# An antibody Fv against a Deinococcus nuclease

Target, a nuclease from Deinococcus: MMALLMFRRALLVSLLLSSPALAQSSGVSGRLLFFNDECSFMLDLGLNTPSSSLGGKLSGVKCKEGAAAAVRKLITKDARVQFKVTKVSSYPEGTLTFRNQDIADWLVSKKLAVRGS

Starting Fv, heavy (HC) and light (LC) chains each numbered sequentially: VH: EVQLQESGPSLVKPSQTLSLTCSVTGDSISSDQSSWIRKFPGNKLEYMGYIDVLGIKNYHPSLKSRISITRDTSKNQHYLQLSSVTTEDTATYYCANGGGGYWGEGTLVTVSA VL: DIVLTQSPATLSVTPGDSVSLSCRASQSVQPMLHWYQQKSHESPRLLIKYADELISGIPSRFSGSGSGTDFTLSINSVETEDFGMYFCQQPFLNPYTFGGGTKLEIK

Backbone model:
């Protein structure tokens, strides 16, 4: 079917465009290894074994106590998330999305994070 | 099948720069972590540094003034340079990819006058 | 730096025995702890990633467990090909560090 061929071609283009610079623009997919109450997290970026990991932080919010527990209930060990890097300082910062839900927005809606730095 | 192979000199004189190449086949390094590890006499392993999937370089602090890890994705190679070597840099040097799931065969580098 | 302390330094066993190798971290790294095997004249081989996830192709007699600072590699019914060095390694904070290793040898 045409959709399967387009999916395969899109996947090949994504693989060819997955350079470090493009990762900042299109994001990376990974399993959420942990998330803490300071909005910091670690992703497993491997598609199979072995794997590489990447640490990051949510941009534009400050997490509160309880954010880690809430995120772990929402996002199971095997689920994949998308991390789009918007700034790199001592670490990558950006947006984390699970099934089209921005995690920073979700945490703010639960009063488990506040907007700001 | 992913394969890694180190290449470079096996003997280097003190004060020189050690330069090693890791050649990778079977997968692209452009979206992978590229690492260098060394094993000293006596079985001590040291994680020298790596380039992460975003291209950000991370070095062992004790080596930061002397180490450079770089890559060329068009050649599917990554490189180690270690300047101002001493006999204490004598070790087996490994390249690794896939977060430690793929390793080269290792190359013994001896630093001797 | 995060120090990984492995014990025992040497473990002498007969094939068929079951053993546990310990790795203790100087601060919590959970779940960021890998286990490697290195036989003489070979490169390290990744056995377990992220404390308890068995790598594809590694025999199921290997397993990992632990949390926080205390981690264990277990080998159920040691086989002759299992003798060699075992290292834990943390990929949590730079610099990444290895433990000093445990030598698994035939009794």
């Amino acid at each position: 079917m045409m959709a399967l061929l387009m999916f395969r071609r899109a996947l090949l283009v994504s693989l060819l465009l997955s350079s470090p610079a493009l990762a900042q623009s299109s994001g990376v997919s990974g399993r959420l290894l942990f998330f803490n109450d300071e909005c910091s997290f670690m992703l497993d970026l491997g598609l199979n074994t072995p794997s590489s990991s990447l640490g990051g932080k949510l941009s534009g919010v400050k997490c509160k106590e309880g954010a880690a527990a809430a995120v772990r209930k929402l996002i199971t060990k095997d689920a994949r998330v998308q991390f789009k890097v918007t700034k790199v300082s001592s670490y990558p910062e950006g947006t984390l999305t699970f099934r089209n839900q921005d995690i920073a927005d979700w945490l703010v809606s639960k009063k488990l994070a506040v907007r700001g730095s | 099948e992913v394969q890694l192979q180190e290449s470079g000199p096996s003997l280097v004189k003190p004060s020189q720069t050690l330069s090693l190449t890791c050649s990778v086949t079977g997968d692209s390094i452009s979206s992978d972590q590229s690492s260098w590890i060394r094993k000293f006499p006596g079985n001590k392993l040291e994680y020298m540094g790596y380039i992460d999937v975003l291209g950000i370089k991370n070095y062992h602090p004790s080596l930061k003034s002397r180490i450079s890890i770089t890559r060329d994705t068009s050649k599917n190679q990554h490189y180690l340079q270690l300047s101002s070597v001493t006999t204490e840099d004598t070790a087996t040097y490994y390249c690794a990819n896939g977060g430690g799931g793929y390793w080269g065969e290792g190359t013994l580098v001896t630093v001797s006058a | 730096d995060i120090v990984l302390t492995q014990s025992p330094a040497t473990l002498s066993v007969t094939p068929g025995d079951s053993v546990s190798l310990s790795c203790r971290a100087s601060q919590s790294v959970q779940p960021m702890l890998h286990w490697y095997q290195q036989k003489s004249h070979e490169s390290p081989r990744l056995l377990i990633k992220y404390a308890d996830e068995l790598i594809s192709g590694i025999p199921s007699r290997f397993s990992g467990s632990g949390s926080g600072t205390d981690f264990t590699l277990s080998i159920n019914s040691v086989e002759t090909e299992d003798f060699g060095m075992y290292f834990c390694q943390q990929p949590f904070l730079n610099p990444y560090t290895f433990g000093g290793g445990t030598k698994l040898e035939i009794k």

All structures and binding effects here are inferred by computation, and none has been measured.

## CDR-L2, CDR-H3 and CDR-L1

Round 1 puts serine in place of HC Gly98, alanine in place of LC Tyr50 and valine in place of LC Ile55. Predicted affinity is much lower, and no reliable pose emerges. In CDR-L2, Tyr50 had rested against target Leu33 and Asp44 and hydrogen-bonded to Asp44 and Ser51, which alanine's methyl group is unlikely to replicate. Gly98, in CDR-H3, had a backbone bond to target Ser51, while Ile55 had no lasting contact.

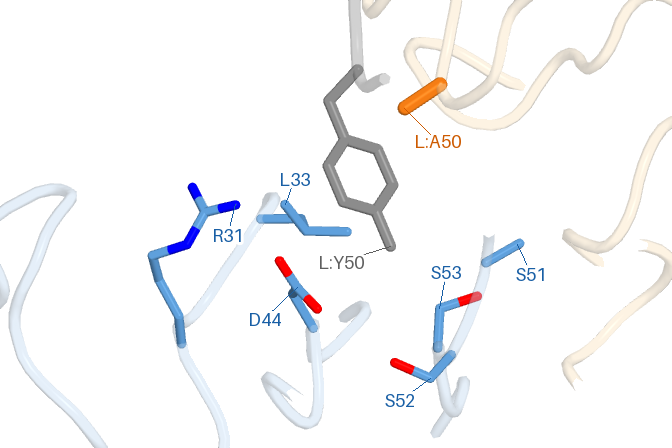
Alanine (orange) in place of LC Tyr50 (gray), with target residues including Leu33, Asp44 and Ser51 in blue. Only one of the repeated predictions is pictured each time, with dashes for its possible hydrogen bonds; the text counts only contacts that most of the models share.

Round 2 tries alanine in place of HC Ser30, leucine in place of HC Val53 and aspartate in place of HC Gly99. The modelled interface deteriorates. Position 30 stays out of contact, and leucine meets target Leu45 as valine did. Asp99 adds hydrogen bonds to target Ser53, but the pose moves and HC Gly98 loses its bond to target Ser51.

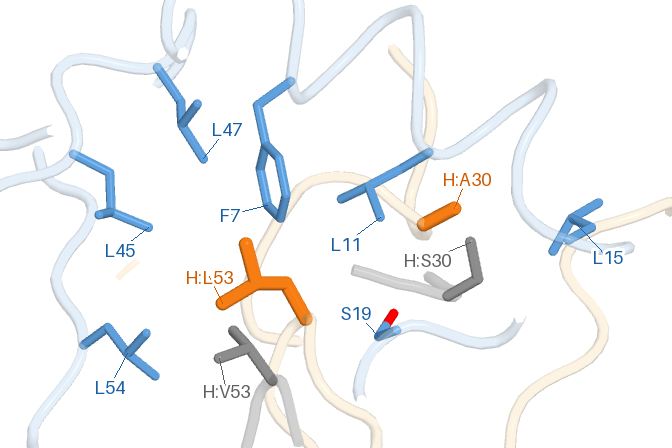
Leucine in place of HC Val53 and alanine in place of HC Ser30, with target Leu45, Leu47 and Leu54.

Round 3 brings asparagine in place of HC Asp32, serine in place of HC Gly100 and tyrosine in place of LC Gln30. Predicted affinity is higher, and this becomes the incumbent. Where glutamine made no stable contact, Tyr30 in CDR-L1 lies against target Phe34 and Asn36 and hydrogen-bonds to the latter. In the adjusted pose, LC Pro31 and Met32 also reach Phe34. Asn32 gives up a hydrogen bond to target Ser52 and Ser100 makes no steady contact, so tyrosine is the likeliest contributor, though it is not isolated.

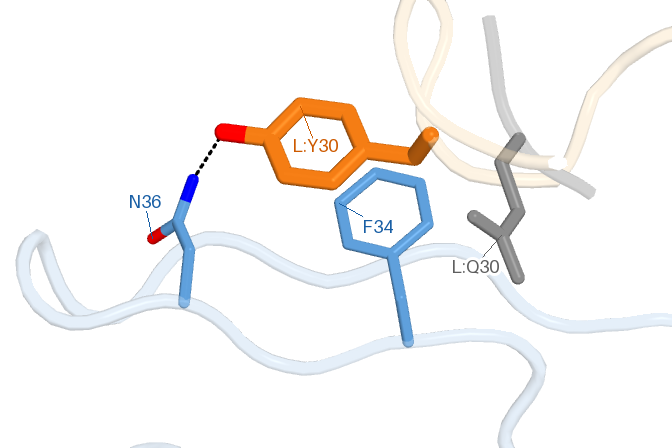
Tyrosine in place of LC Gln30, with target Phe34 and Asn36.

## CDR-H2 and the target's loop serines

With serine in place of HC Asp52, tyrosine in place of HC Leu54 and serine in place of HC Gly99, round 4 gives much lower predicted affinity. HC Leu54 had nestled against target Leu54 and Pro92. Tyrosine holds neither, perhaps because it is too bulky, and neither new serine gains a firm contact. The binder repositions, losing its packing against target Leu45 and Pro50.

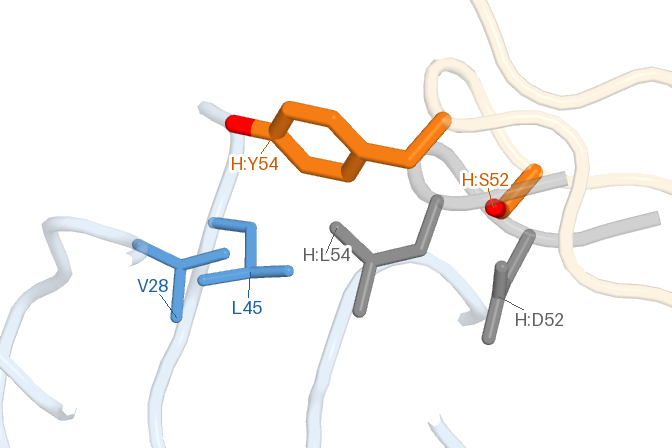
Tyrosine in place of HC Leu54 and serine in place of HC Asp52, the old binder overlaid on the new pose, with target Val28 and Leu45.

Round 5 has leucine in place of HC Ile56, threonine in place of HC Gly99 and tyrosine in place of LC Asp52. The modelled interface deteriorates. Leu56 sits closer to target Val88, and Thr99 bonds to the backbone of target Ser51 and Ser53. However, the Asp52 salt bridge to target Lys77 is gone, which may outweigh those gains.

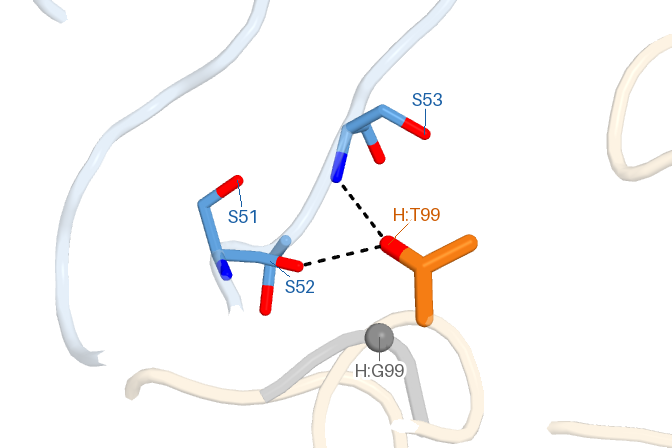
Threonine in place of HC Gly99, with target Ser51, Ser52 and Ser53.

## CDR-L1 and its partner loops

Round 6 combines leucine in place of HC Val53, phenylalanine in place of LC Tyr30 and glutamate in place of LC Tyr50. Predicted affinity is far lower, with no dependable pose. Phenylalanine lacks the hydroxyl that could bond to target Asn36. Glutamate replaces the ring lying on target Leu33 and Asp44, and might repel that aspartate.

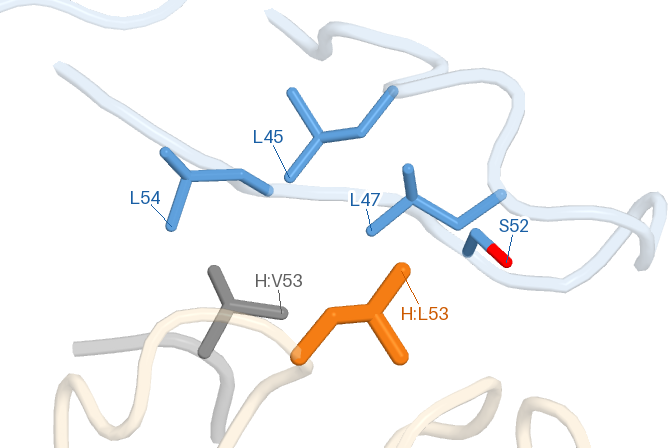
Leucine in place of HC Val53, with target Leu45, Leu47, Ser52 and Leu54.

In round 7, with glutamate in place of HC Asp27, arginine in place of HC Gly101 and phenylalanine in place of LC Tyr30, the modelled interface deteriorates sharply. Phe30 keeps target Phe34 and reaches Met2 but loses Asn36, suggesting that the hydroxyl matters. Position 27 remains out of contact, Arg101 only grazes target Thr49, and packing against target Pro50 and Pro92 is lost.

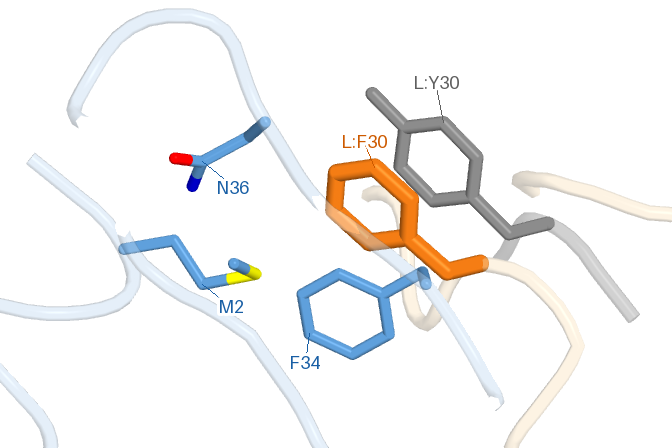
Phenylalanine in place of LC Tyr30, with target Met2, Phe34 and Asn36.

Round 8 uses arginine in place of HC Leu54, arginine in place of HC Tyr102 and methionine in place of LC Tyr30. Predicted affinity is much lower, and the pose cannot be trusted. The old side chains covered target Leu54 and Pro92, Pro50, and Phe34 and Asn36, respectively. Charged arginines plausibly suit the leucine and proline surfaces poorly.

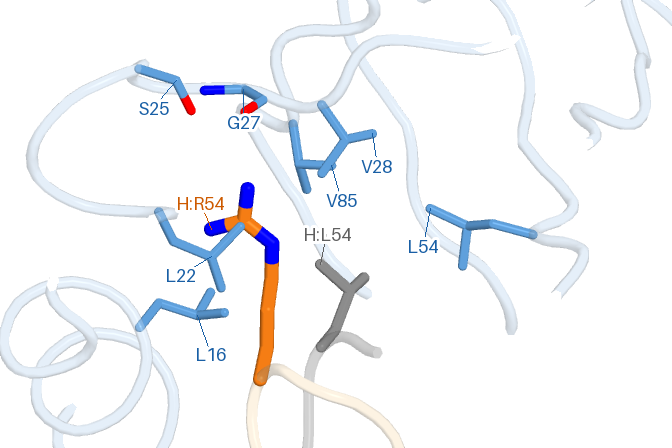
Arginine in place of HC Leu54, overlaid on the earlier pose, with target Val28, Leu54 and Val85.

Round 9 takes leucine in place of HC Val53, aspartate in place of HC Gly99 and glutamate in place of LC Tyr30. The modelled interface deteriorates greatly. In a shifted pose, Leu53 keeps target Leu45 and Asp99 hydrogen-bonds to target Ser51 and Ser53. Glu30 lets go of target Phe34 and Asn36 entirely, a likely cost.

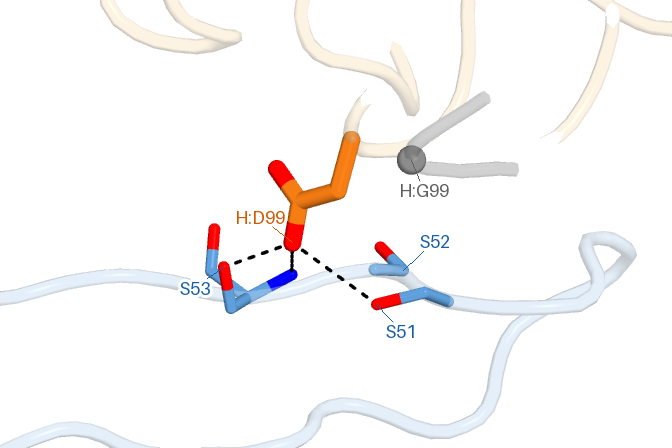
Aspartate in place of HC Gly99, with target Ser51, Ser52 and Ser53.

## CDR-L2 and the surface around target Asp44

Round 10 sets histidine in place of LC Tyr50, arginine in place of LC Asp52 and histidine in place of LC Phe92. Predicted affinity is far lower. His50 still meets target Leu33 and Asp44, but Arg52 cannot form the salt bridge to target Lys77. In CDR-L3, His92 keeps target Phe34 and loses Met42, while the changed pose takes LC Tyr30 off Phe34.

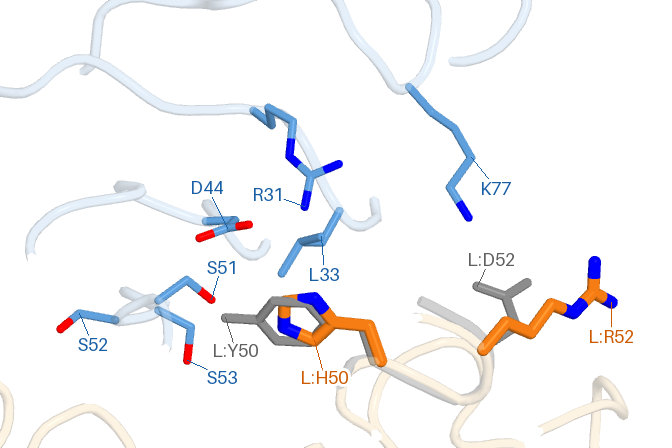
Histidine in place of LC Tyr50 and arginine in place of LC Asp52, with target Leu33, Asp44 and Lys77.

For round 11, the substitutions are isoleucine in place of HC Leu54, leucine in place of LC Tyr30 and histidine in place of LC Tyr50. The modelled interface deteriorates markedly. Ile54 and His50 preserve their predecessors' packing, but Leu30 only brushes target Phe34 and loses Asn36. As the pose moves, LC Pro31 also leaves Phe34, so a weakened CDR-L1 may explain the result.

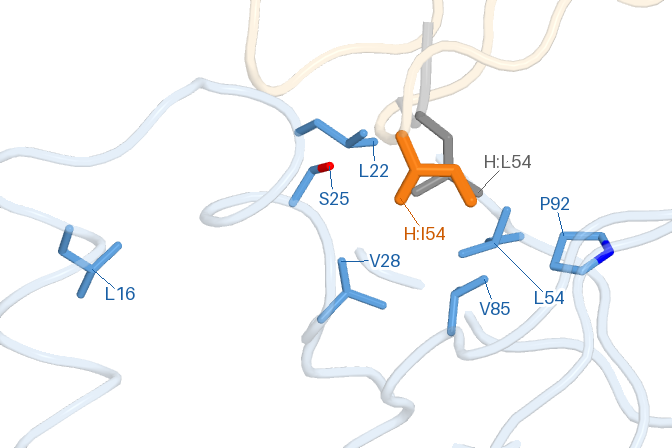
Isoleucine in place of HC Leu54, with target Val28, Leu54 and Pro92.

Round 12 introduces methionine in place of HC Val53, leucine in place of LC Tyr50 and tryptophan in place of LC Asp52. Predicted affinity is much lower, and the model settles on no credible pose. The ring against target Leu33 and Asp44 and the charge paired with target Lys77 disappear together, so their costs cannot be separated from any effect of methionine near target Leu45.

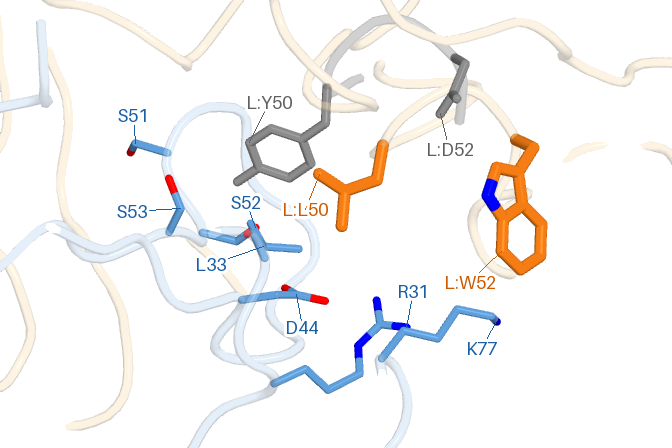
Leucine in place of LC Tyr50 and tryptophan in place of LC Asp52, with target Leu33, Asp44 and Lys77.

## The CDR3 loops and their neighbours

Round 13 places histidine in place of HC Asn58, aspartate in place of HC Gly99 and leucine in place of LC Pro91. The modelled interface improves, giving a new incumbent. Glycine had only skimmed target Ser51 and Ser52. Asp99 lies along Ser51 to Ser53 and hydrogen-bonds to both Ser51 and Ser53, whose hydroxyls suit a carboxylate. In the new pose, LC His34 also bonds to target Ser51. His58 makes no lasting contact, and Leu91 only light ones. Asp99 also featured in rounds 2 and 9, both times with HC Leu53, so any benefit apparently depends on the accompanying substitutions.

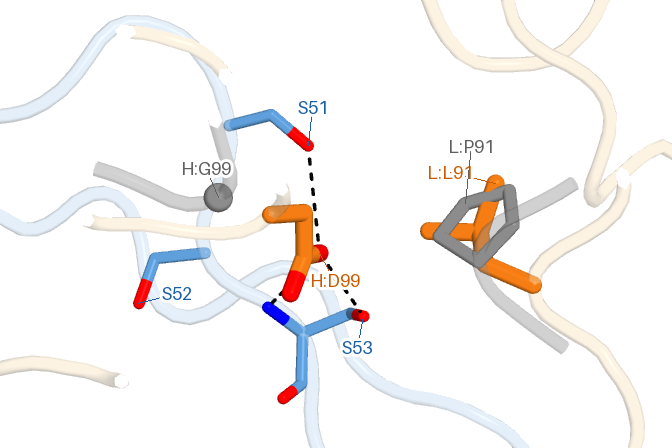
Aspartate in place of HC Gly99 and leucine in place of LC Pro91, with target Ser51, Ser52 and Ser53.

With tyrosine in place of HC Gly98, tyrosine in place of LC Pro31 and valine in place of LC Tyr50, round 14 has far lower predicted affinity and no reliable pose. Valine cannot supply Tyr50's hydrogen bond to target Ser51 and probably covers less of Leu33, Asp44 and Ser53. The new rings may also crowd the interface, since Gly98 sat by target Ser51 and Pro31 against target Phe34.

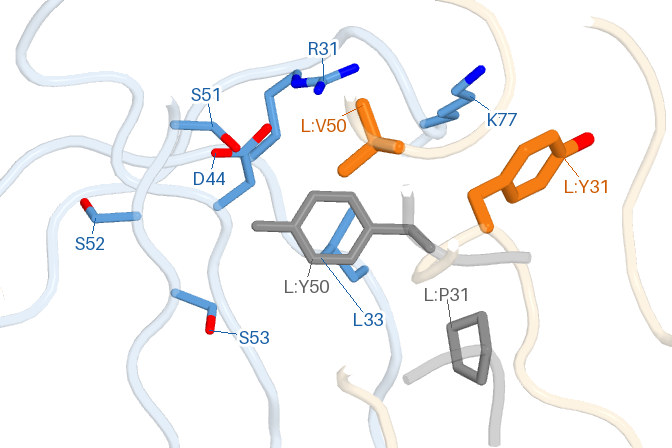
Valine in place of LC Tyr50 and tyrosine in place of LC Pro31, with target Leu33, Asp44, Ser51 and Ser53.

Round 15 tests asparagine in place of HC Asp27, alanine in place of HC Gly101 and glutamate in place of LC Phe92. The modelled interface deteriorates sharply. Asn27 gains a bond to the backbone of target Asn48, and Ala101 meets target Pro50. Glu92 still touches target Phe34, but LC Tyr30 loses its packing on Phe34 and Asn36. A charge beside this aromatic cluster may unsettle it.

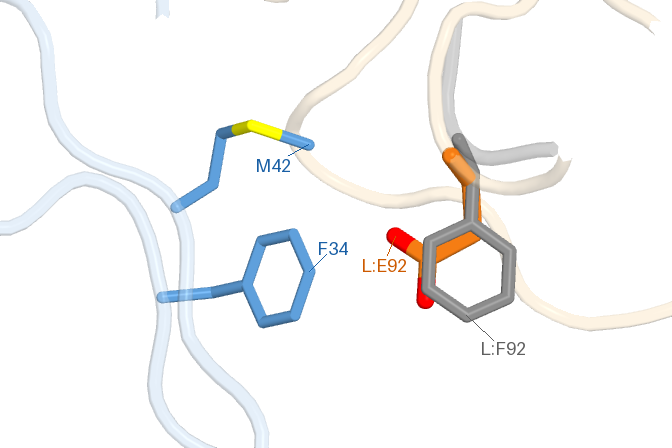
Glutamate in place of LC Phe92, with target Phe34 and Met42.

Round 16 has asparagine in place of HC Ser31, isoleucine in place of LC His34 and arginine in place of LC Glu53. Predicted affinity is lower. Asn31 reaches target Asn48, but the Glu53 salt bridge to target Arg31 becomes a pair of like charges. The pose moves, and target Ser51 loses hydrogen bonds from both LC His34 and HC Asp99.

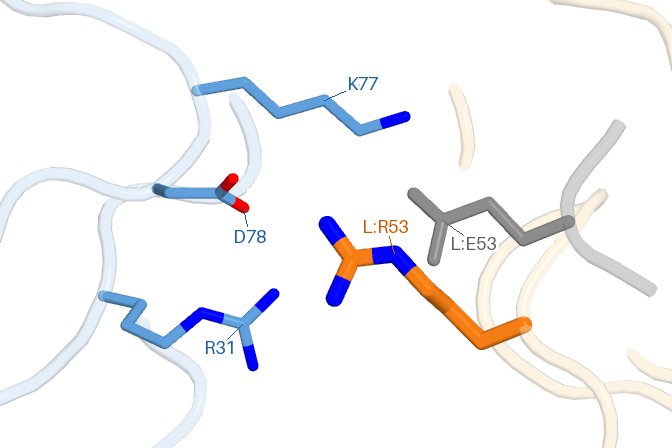
Arginine in place of LC Glu53, with target Arg31, Lys77 and Asp78.

## What the target asks of a binder

The best design overall comes from round 13. It carries HC Asn32, His58, Asp99 and Ser100 with LC Tyr30 and Leu91, and its predicted affinity is higher than the starting design's.

Its sequence: VH: EVQLQESGPSLVKPSQTLSLTCSVTGDSISSNQSSWIRKFPGNKLEYMGYIDVLGIKHYHPSLKSRISITRDTSKNQHYLQLSSVTTEDTATYYCANGDSGYWGEGTLVTVSA VL: DIVLTQSPATLSVTPGDSVSLSCRASQSVYPMLHWYQQKSHESPRLLIKYADELISGIPSRFSGSGSGTDFTLSINSVETEDFGMYFCQQLFLNPYTFGGGTKLEIK

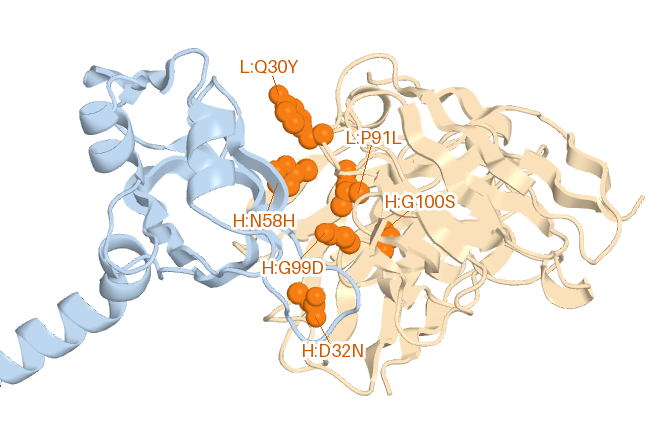
The whole final complex, target pale blue and binder pale orange, with side chains that differ from the start as orange spheres.

Because substitutions always came in groups, each preference is an inference. The predictions favor tyrosine at LC 30, offering a ring to target Phe34 and a hydroxyl to Asn36, supported by nonpolar LC Pro31, Met32 and Phe92. They also favor tyrosine at LC 50, against target Leu33, Asp44 and Ser51. Every design that replaced either tyrosine fared much worse.

The target loop around Ser51 appears to want hydrogen-bond partners, here HC Asp99 and LC His34, with HC Tyr102 covering target Pro50. Aliphatic HC Val53, Leu54 and Ile56 suit target Leu45, Leu54, Val88 and Pro92. Acidic side chains are favored at LC 52 and 53, which formed salt bridges to target Lys77 and Arg31 along the way.

The predictions argue against positive charge at those two positions, glutamate beside target Phe34, and large or charged side chains in place of HC Leu54.